Scientist: The target is an Rrf2 family transcriptional regulator from Planctomycetia, possibly just one domain of it.

Target sequence: MKLSAKAEYACLAVMALADRHEVDRPVPIREIADAHEIPETFLTQILIRLKGAGLVTSTRGSSGGYRLARDPMSISLGDVLRVIDGDPLLDRPARRSTPSALVRLWERLQASQLDILDRTTIAHLADEERARDWTI

Starting binder, a 68-residue minibinder: MTLEELFDEFVRRFLEARSEYEARNEIFRVYGEYRKERGVYDIWDLDYDEFQDVYREAKREARRERRR

Predicted complex (target, then binder):
């Protein structure tokens, strides 16, 4: 599985919001865009979708912005990727026969990837990024 | 406009902009026009992967040109 630019931008945005979650103020979109070199218009489209899925909320006005809708410990990387890339389980075709050994292997690999993504919280990922800045 | 011409335009914008913010905004506008020529008008339907790849490569090239 390759991380798409949309997925990458979404994860970076949610991590930036997680870093500011305890301050409890909306994060302006330009702040996120400047930190990660994302076009504001691309980021707007991503945040609209994250808001529609209930992962972020927005505040209107010149001092408005975005924040996480819930604790970053309760949001997984899998949650974010499903909003951006869709749910791979819903796209599976119906099967008439037992798939080949090779197909079964690929399905197990994919399931393992999804399991890792679902166990990785945004809080954990944000903490790992902060720790990287302090490593000597 | 071809992909190569798009790359050259991104490099030029990095070299001429007064700030990274200005460069990013102008580069995004150029990319939008490039995709409109190909019939893509919705922002979500733009090729974010193509944009990111060209953007990153152009930034590296602009840095190389400044060292000359």
């Amino acid at each position: 599985m390759k991380l798409s630019a949309k997925a990458e931008y979404a994860c970076l945005a949610v991590m930036a919001l997680a870093d500011r979650h305890e301050v409890d103020r909306p994060v302006p979109i330009r702040e996120i865009a400047d930190a990660h070199e994302i076009p504001e218009t691309f980021l707007t489209q991503i945040l609209i979708r994250l808001k529609g899925a209930g992962l972020v909320t927005s505040t209107r006005g010149s001092s408005g912005g975005y924040r996480l809708a819930r604790d970053p410990m309760s949001i997984s990387l899998g949650d974010v990727l499903r909003v951006i890339d869709g749910d791979p389980l819903l796209d599976r075709p119906a099967r008439r026969s037992t798939p080949s050994a090779l197909v079964r292997l690929w399905e197990r690999l994919q399931a393992s990837q999804l399991d890792i993504l679902d166990r990785t919280t945004i809080a954990h990922l944000a903490d790992e990024e902060r720790a990287r800045d302090w490593t000597i | 406009m071809t992909l190569e011409e798009l790359f050259d335009e991104f490099v030029r914008r990095f070299l001429e902009a007064r700030s990274e913010y200005e460069a990013r905004n102008e580069i995004f506008r150029v990319y939008g026009e490039y995709r409109k020529e190909r019939g893509v008008y919705d922002i979500w339907d733009l090729d974010y992967d193509e944009f990111q790849d060209v953007y990153r490569e152009a930034k590296r090239e602009a840095r190389r040109e400044r060292r000359r």

What is the site like?

Colleague: It is mostly helical. The target's Ile38, Pro39, Phe42 and Tyr9 offer packing surfaces, among the acidic Glu8, Asp34, Glu37 and Glu40 and the basic Lys6 and Arg30. All structures and outcomes here are computational predictions, not assay results.

Scientist: Does changing the binder's glutamine 52 to asparagine, in helix 3, damage the interface?

Colleague: Yes, predicted binding suffers. Gln52 packs against the target's Ala5 and Tyr9 and hydrogen-bonds to Glu8. Asparagine bonds only to Tyr9, probably being too short for Glu8. The starting binder remains the working design.

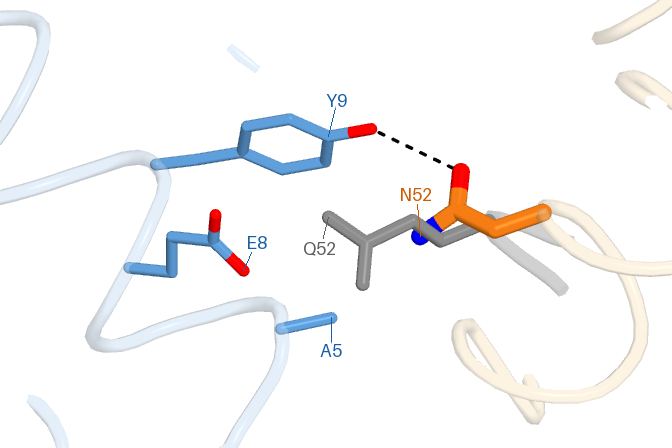
Glutamine 52 to asparagine beside target Ala5, Glu8 and Tyr9, with the old side chain gray, the new orange and the target blue. These views use one predicted model apiece and draw its polar contacts as dashes; a bond that most other predictions lack is treated as absent in the text.

Scientist: Would arginine 24 to threonine, in helix 2, bind weaker or stronger?

Colleague: Stronger, the predictions say. Threonine gives up a salt bridge to target Asp34 and a bond to the Ile38 backbone, but still rests on Ile38 and Pro39. Binder Tyr21 gains contact with Asp34 and Glu40, so the smaller residue may let the helix settle. This becomes the working design.

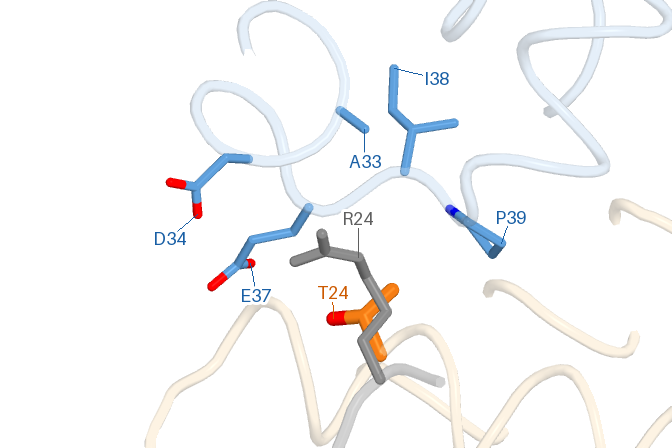
Arginine 24 to threonine near target Asp34, Ile38 and Pro39.

Scientist: Is binding worse or better with glutamate 20 to arginine, asparagine 25 to alanine and phenylalanine 51 to tryptophan together?

Colleague: Worse, as modelled. Arg20 turns a like-charge encounter with target Glu37 into a salt bridge, but Ala25 loses a bond to the Glu40 backbone, and Trp51 trades Phe42 for Tyr9. This mutant alone cannot apportion blame.

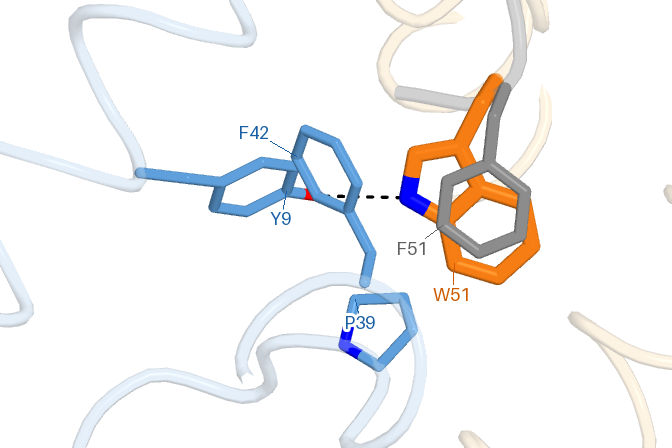
Phenylalanine 51 to tryptophan with target Tyr9, Pro39 and Phe42.

Scientist: Does phenylalanine 51 to tryptophan by itself harm the interface?

Colleague: Yes, predicted binding suffers badly. The larger ring keeps the target's Pro39 and Phe42 and adds a hydrogen bond to Tyr9, while binder Asn25 loses its backbone bond. The extra bulk may shift the binder, though the contacts don't explain so large a drop.

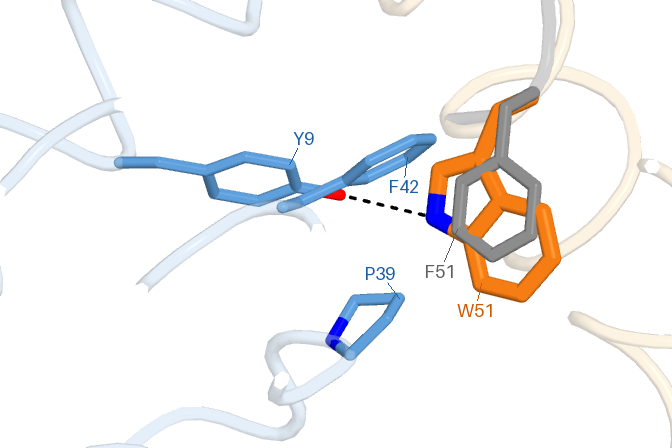
Phenylalanine 51 to tryptophan alone, among target Tyr9, Pro39 and Phe42.

Scientist: Would tryptophan 44 to methionine, in the loop before helix 3, bind weaker or stronger?

Colleague: Much weaker, by prediction. Trp44 lies against the target's Lys6, Gln45, Ile46, Arg49 and Ile84, and makes a backbone hydrogen bond with Lys6. Methionine retains only Gln45. A thin, flexible chain apparently cannot replace the broad ring.

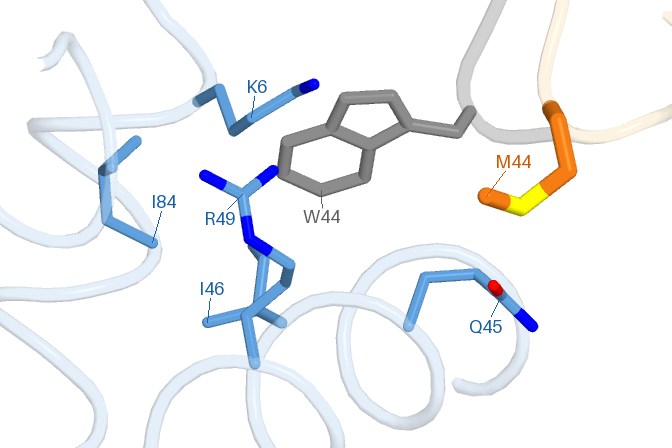
Tryptophan 44 to methionine with target Lys6, Gln45, Ile46, Arg49 and Ile84.

Scientist: Do things get worse or better with tyrosine 21 to phenylalanine?

Colleague: Far worse, in the model. The ring still meets target Arg30 and Asp34, and adds Ala33, but without the hydroxyl the bond to Glu40 goes. Packing on Phe42 thins too. This charged patch seems to want a polar partner.

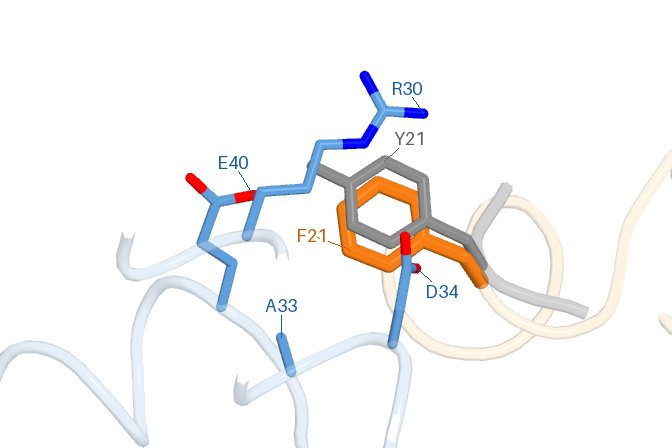
Tyrosine 21 to phenylalanine near target Arg30, Ala33, Asp34 and Glu40.

Scientist: Is tyrosine 21 to glutamate damaging?

Colleague: Yes, binding is expected to weaken. Glutamate forms a salt bridge with target Arg30, but loses Glu40 and sits close to the negative Asp34, which probably offsets the gain.

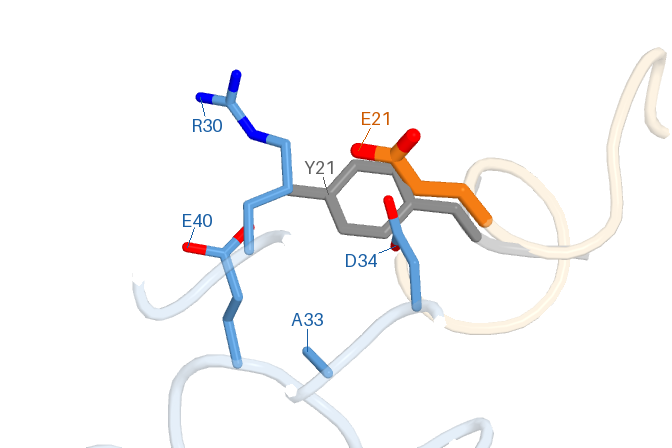
Tyrosine 21 to glutamate near target Arg30, Asp34 and Glu40.

Scientist: Would tyrosine 48 to arginine, in helix 3, be weaker or stronger than the working design?

Colleague: Much weaker, computationally. Tyr48 nestles against the target's Lys6, Tyr9 and Phe42. The mutant has no reliable placement, so its contacts are unknown; a positive charge near Lys6 may be unwelcome.

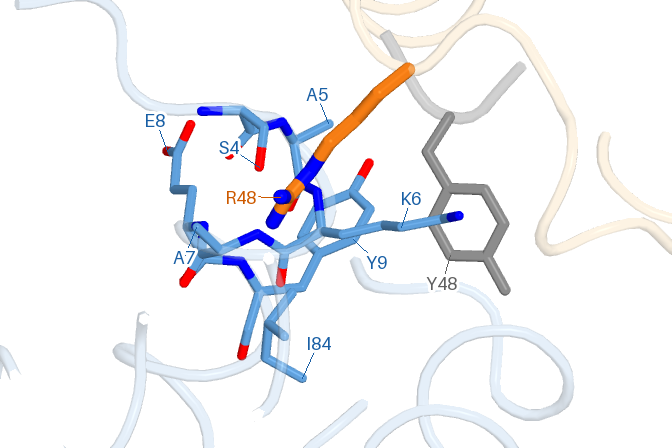
Tyrosine 48 to arginine, overlaid on the earlier pose, near target Lys6 and Tyr9.

Scientist: Does binding get worse or better with glutamine 52 to arginine?

Colleague: Better, as predicted. Contact with target Ala5 stays, and the hydrogen bond to Glu8 becomes a salt bridge. Length and positive charge both plausibly suit that acid. Binder Tyr55 also gains a bond to Glu37. The working design now carries Thr24 and Arg52.

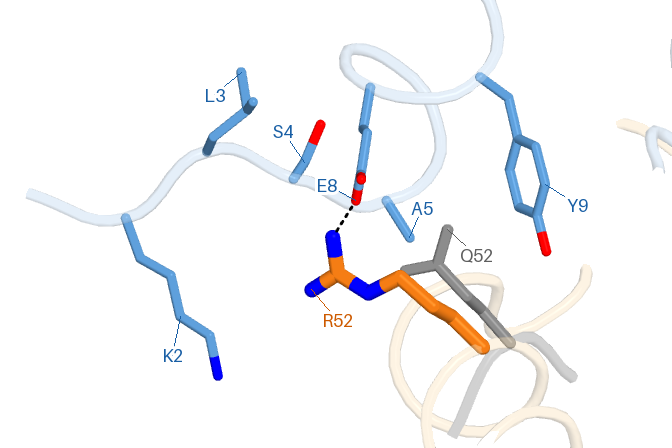
Glutamine 52 to arginine beside target Ala5 and Glu8.

Scientist: Do isoleucine 43 to asparagine, arginine 56 to tyrosine and lysine 59 to arginine together damage the interface?

Colleague: Yes, severely, in the prediction. Asn43 keeps the target's Thr41 and Gln45, and Arg59 keeps the salt bridge to Glu37. Tyr56 loses the bridge to Glu8 and only grazes Glu37. That loss is a suspect, but no edit is isolated.

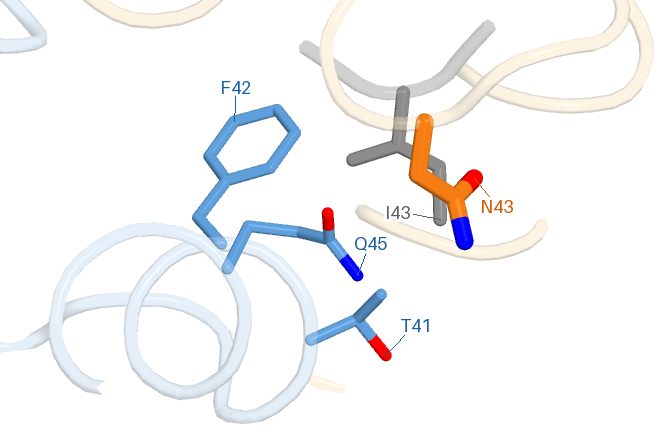
Isoleucine 43 to asparagine with target Thr41, Phe42 and Gln45.

Scientist: With Arg52 in place, would tryptophan 44 to methionine bind weaker or stronger?

Colleague: Again much weaker, as modelled. Tryptophan here also reaches target Phe42, and methionine once more holds only Gln45. The new salt bridge apparently cannot make up for that.

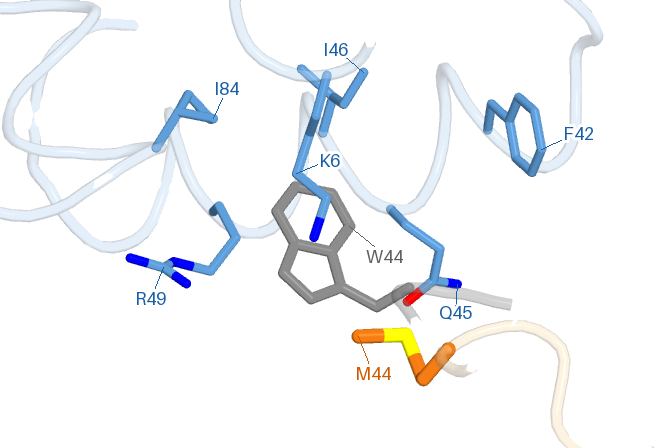
Tryptophan 44 to methionine with target Lys6, Phe42, Gln45 and their neighbors.

Scientist: Is phenylalanine 28 to leucine, in helix 2, worse or better?

Colleague: Worse, by prediction. Leucine keeps the target's Pro39 and Phe42 and adds Thr41. Elsewhere, binder Trp44 leaves Phe42 and Tyr55 loses Glu37, while other residues gain packing. These contacts give no clear explanation.

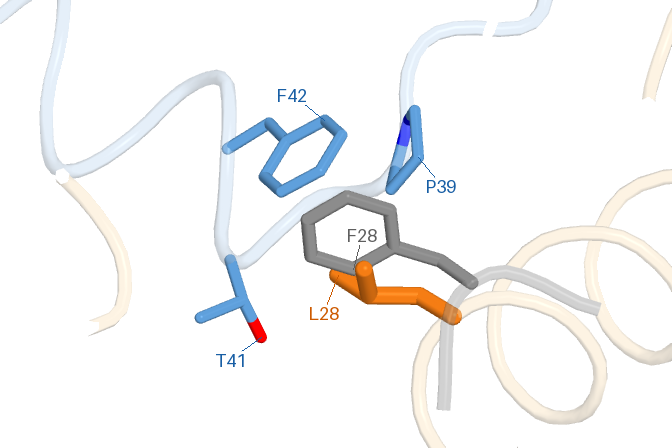
Phenylalanine 28 to leucine over target Pro39, Thr41 and Phe42.

Scientist: Does lysine 59 to glutamate hurt the interface?

Colleague: Yes, predicted binding falls sharply. A salt bridge from helix 3 to target Glu37 becomes a pair of neighboring negative charges, and binder Tyr55 loses its bond to that same glutamate. Repulsion is the likely cause.

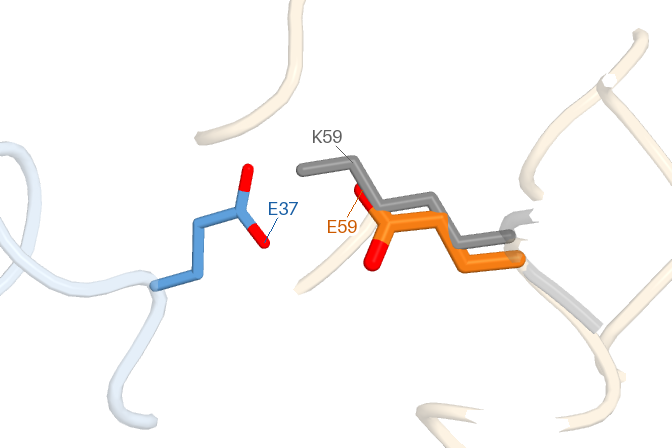
Lysine 59 to glutamate facing target Glu37.

Scientist: Would aspartate 8 to arginine, glutamate 20 to leucine and phenylalanine 28 to alanine together bind weaker or stronger?

Colleague: Stronger, in the model. Position 8, in helix 1, has no consistent target contact before or after. Leu20 replaces a negative charge near target Glu37 with packing, and little Ala28 still touches Pro39 and Phe42. Relieved repulsion may help, but the credit cannot be divided. All three join the working design.

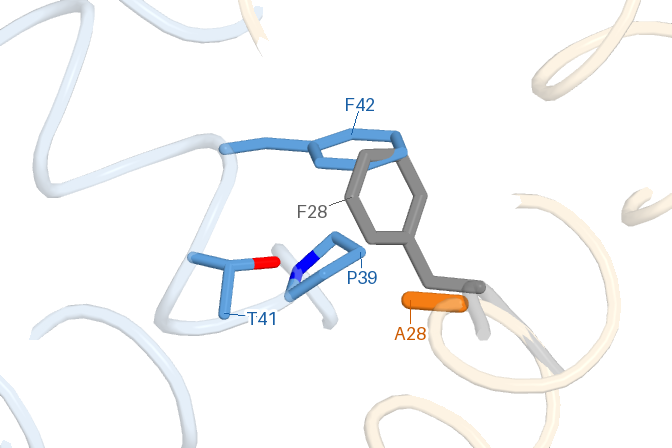
Phenylalanine 28 to alanine over target Pro39, Thr41 and Phe42.

Scientist: Is binding worse or better with threonine 24 to lysine, tyrosine 48 to tryptophan and arginine 52 to aspartate?

Colleague: Far worse, as computed. Lys24 bridges to target Asp34 but leaves Pro39, and Trp48 extends its packing to Gln45 and Ile46. Asp52 bonds to Tyr9, but puts a negative charge by Glu8 where a salt bridge was. That reversal could contribute, though any of the three may be responsible.

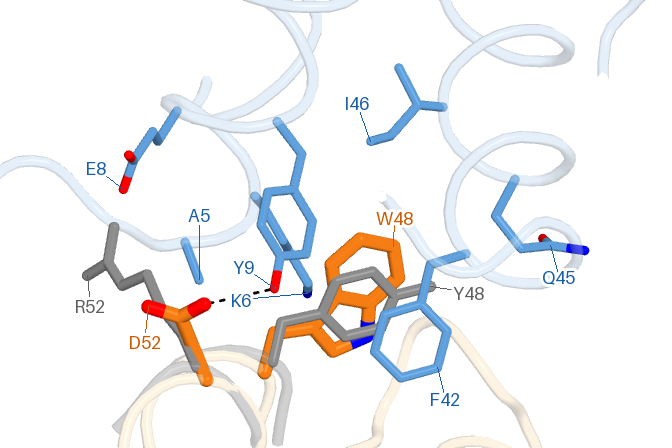
Tyrosine 48 to tryptophan and arginine 52 to aspartate near target Lys6, Glu8, Tyr9 and Phe42.

Scientist: Does tyrosine 21 to lysine damage the interface?

Colleague: No, predicted binding holds about level. Lysine gives up the target's Arg30 and Glu40 but forms a salt bridge with Asp34. A favorable bond to either acid may be what this position needs. The working design keeps tyrosine.

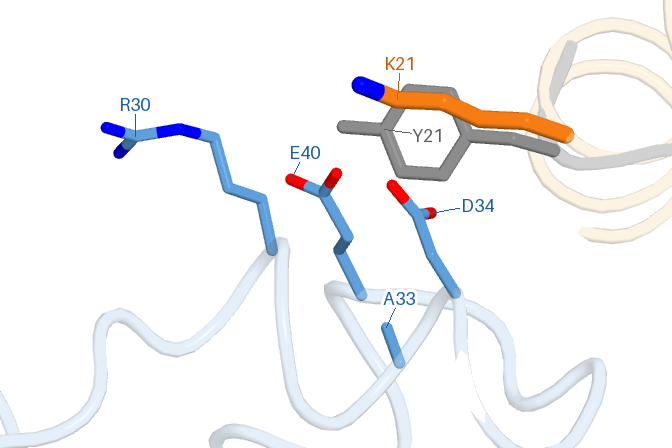
Tyrosine 21 to lysine near target Arg30, Asp34 and Glu40.

Scientist: Would tyrosine 21 to aspartate, tyrosine 48 to threonine and phenylalanine 51 to glutamine together be weaker or stronger?

Colleague: Much weaker, by prediction, and with no dependable pose to inspect. Three rings go at once: one from the target's Asp34 and Glu40 patch, and two from around Phe42. Their separate costs are unknown.

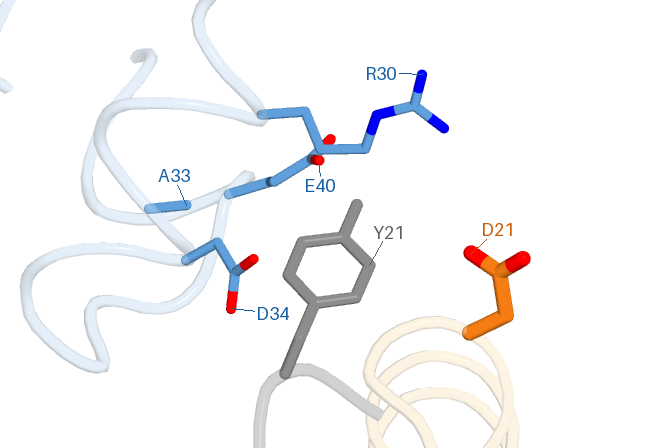
Tyrosine 21 to aspartate, overlaid on the earlier pose, near target Arg30, Asp34 and Glu40.

Scientist: On the present working design, is tyrosine 48 to arginine worse or better?

Colleague: Far worse again, as modelled, and the binder's placement is again uncertain. Arginine seems a poor substitute for a ring against the target's Lys6, Tyr9 and Phe42.

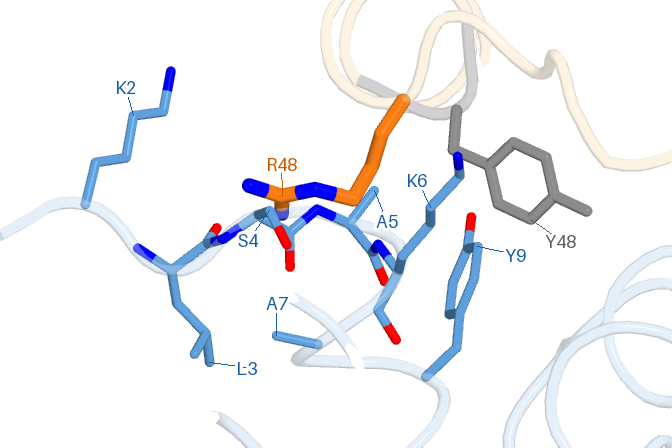
Tyrosine 48 to arginine, overlaid on the earlier pose, near target Ala5, Lys6 and Tyr9.

Scientist: Does tyrosine 48 to asparagine harm the interface?

Colleague: Yes, binding is expected to suffer, though less than with arginine. Asparagine touches and hydrogen-bonds to target Lys6 but loses Tyr9 and Phe42. One polar bond apparently doesn't repay the lost aromatic packing.

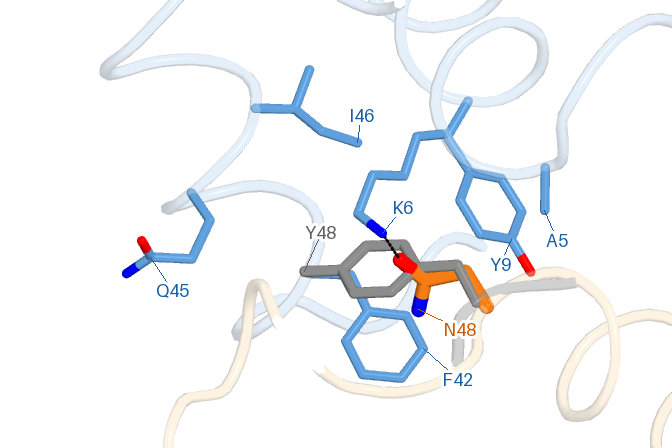
Tyrosine 48 to asparagine with target Lys6, Tyr9 and Phe42.

Scientist: Which design comes out best overall?

Colleague: The one carrying Arg8, Leu20, Thr24, Ala28 and Arg52. It is predicted to bind far better than the start, with a confidently modelled interface.

Its sequence: MTLEELFREFVRRFLEARSLYEATNEIARVYGEYRKERGVYDIWDLDYDEFRDVYREAKREARRERRR

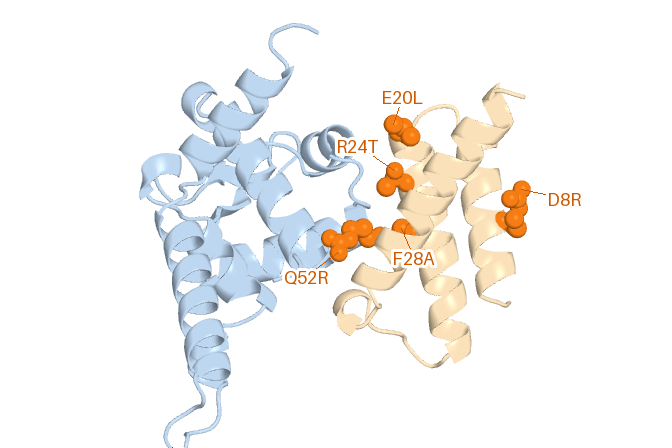
The final complex, target pale blue and binder pale orange, with side chains changed from the start as orange spheres.

Scientist: So what does this target want from a binder?

Colleague: The predictions favor an aromatic center: binder Trp44 spread from target Lys6 to Ile84, Tyr48 against Tyr9 and Phe42, and Phe51 on Pro39 and Phe42. Around it they favor positive side chains facing the target's acids, with Arg52 and Arg56 at Glu8 and Lys59 at Glu37, although Arg56 is never changed alone.

On helix 2, they favor tyrosine or lysine at 21, bonding to target Glu40 or Asp34, and a compact threonine at 24. Leu20 and Ala28 are supported only as a package with Arg8.

They disfavor negative charges beside the target's acids, losing the ring at 44 or 48, enlarging it at 51, and stripping the hydroxyl from Tyr21.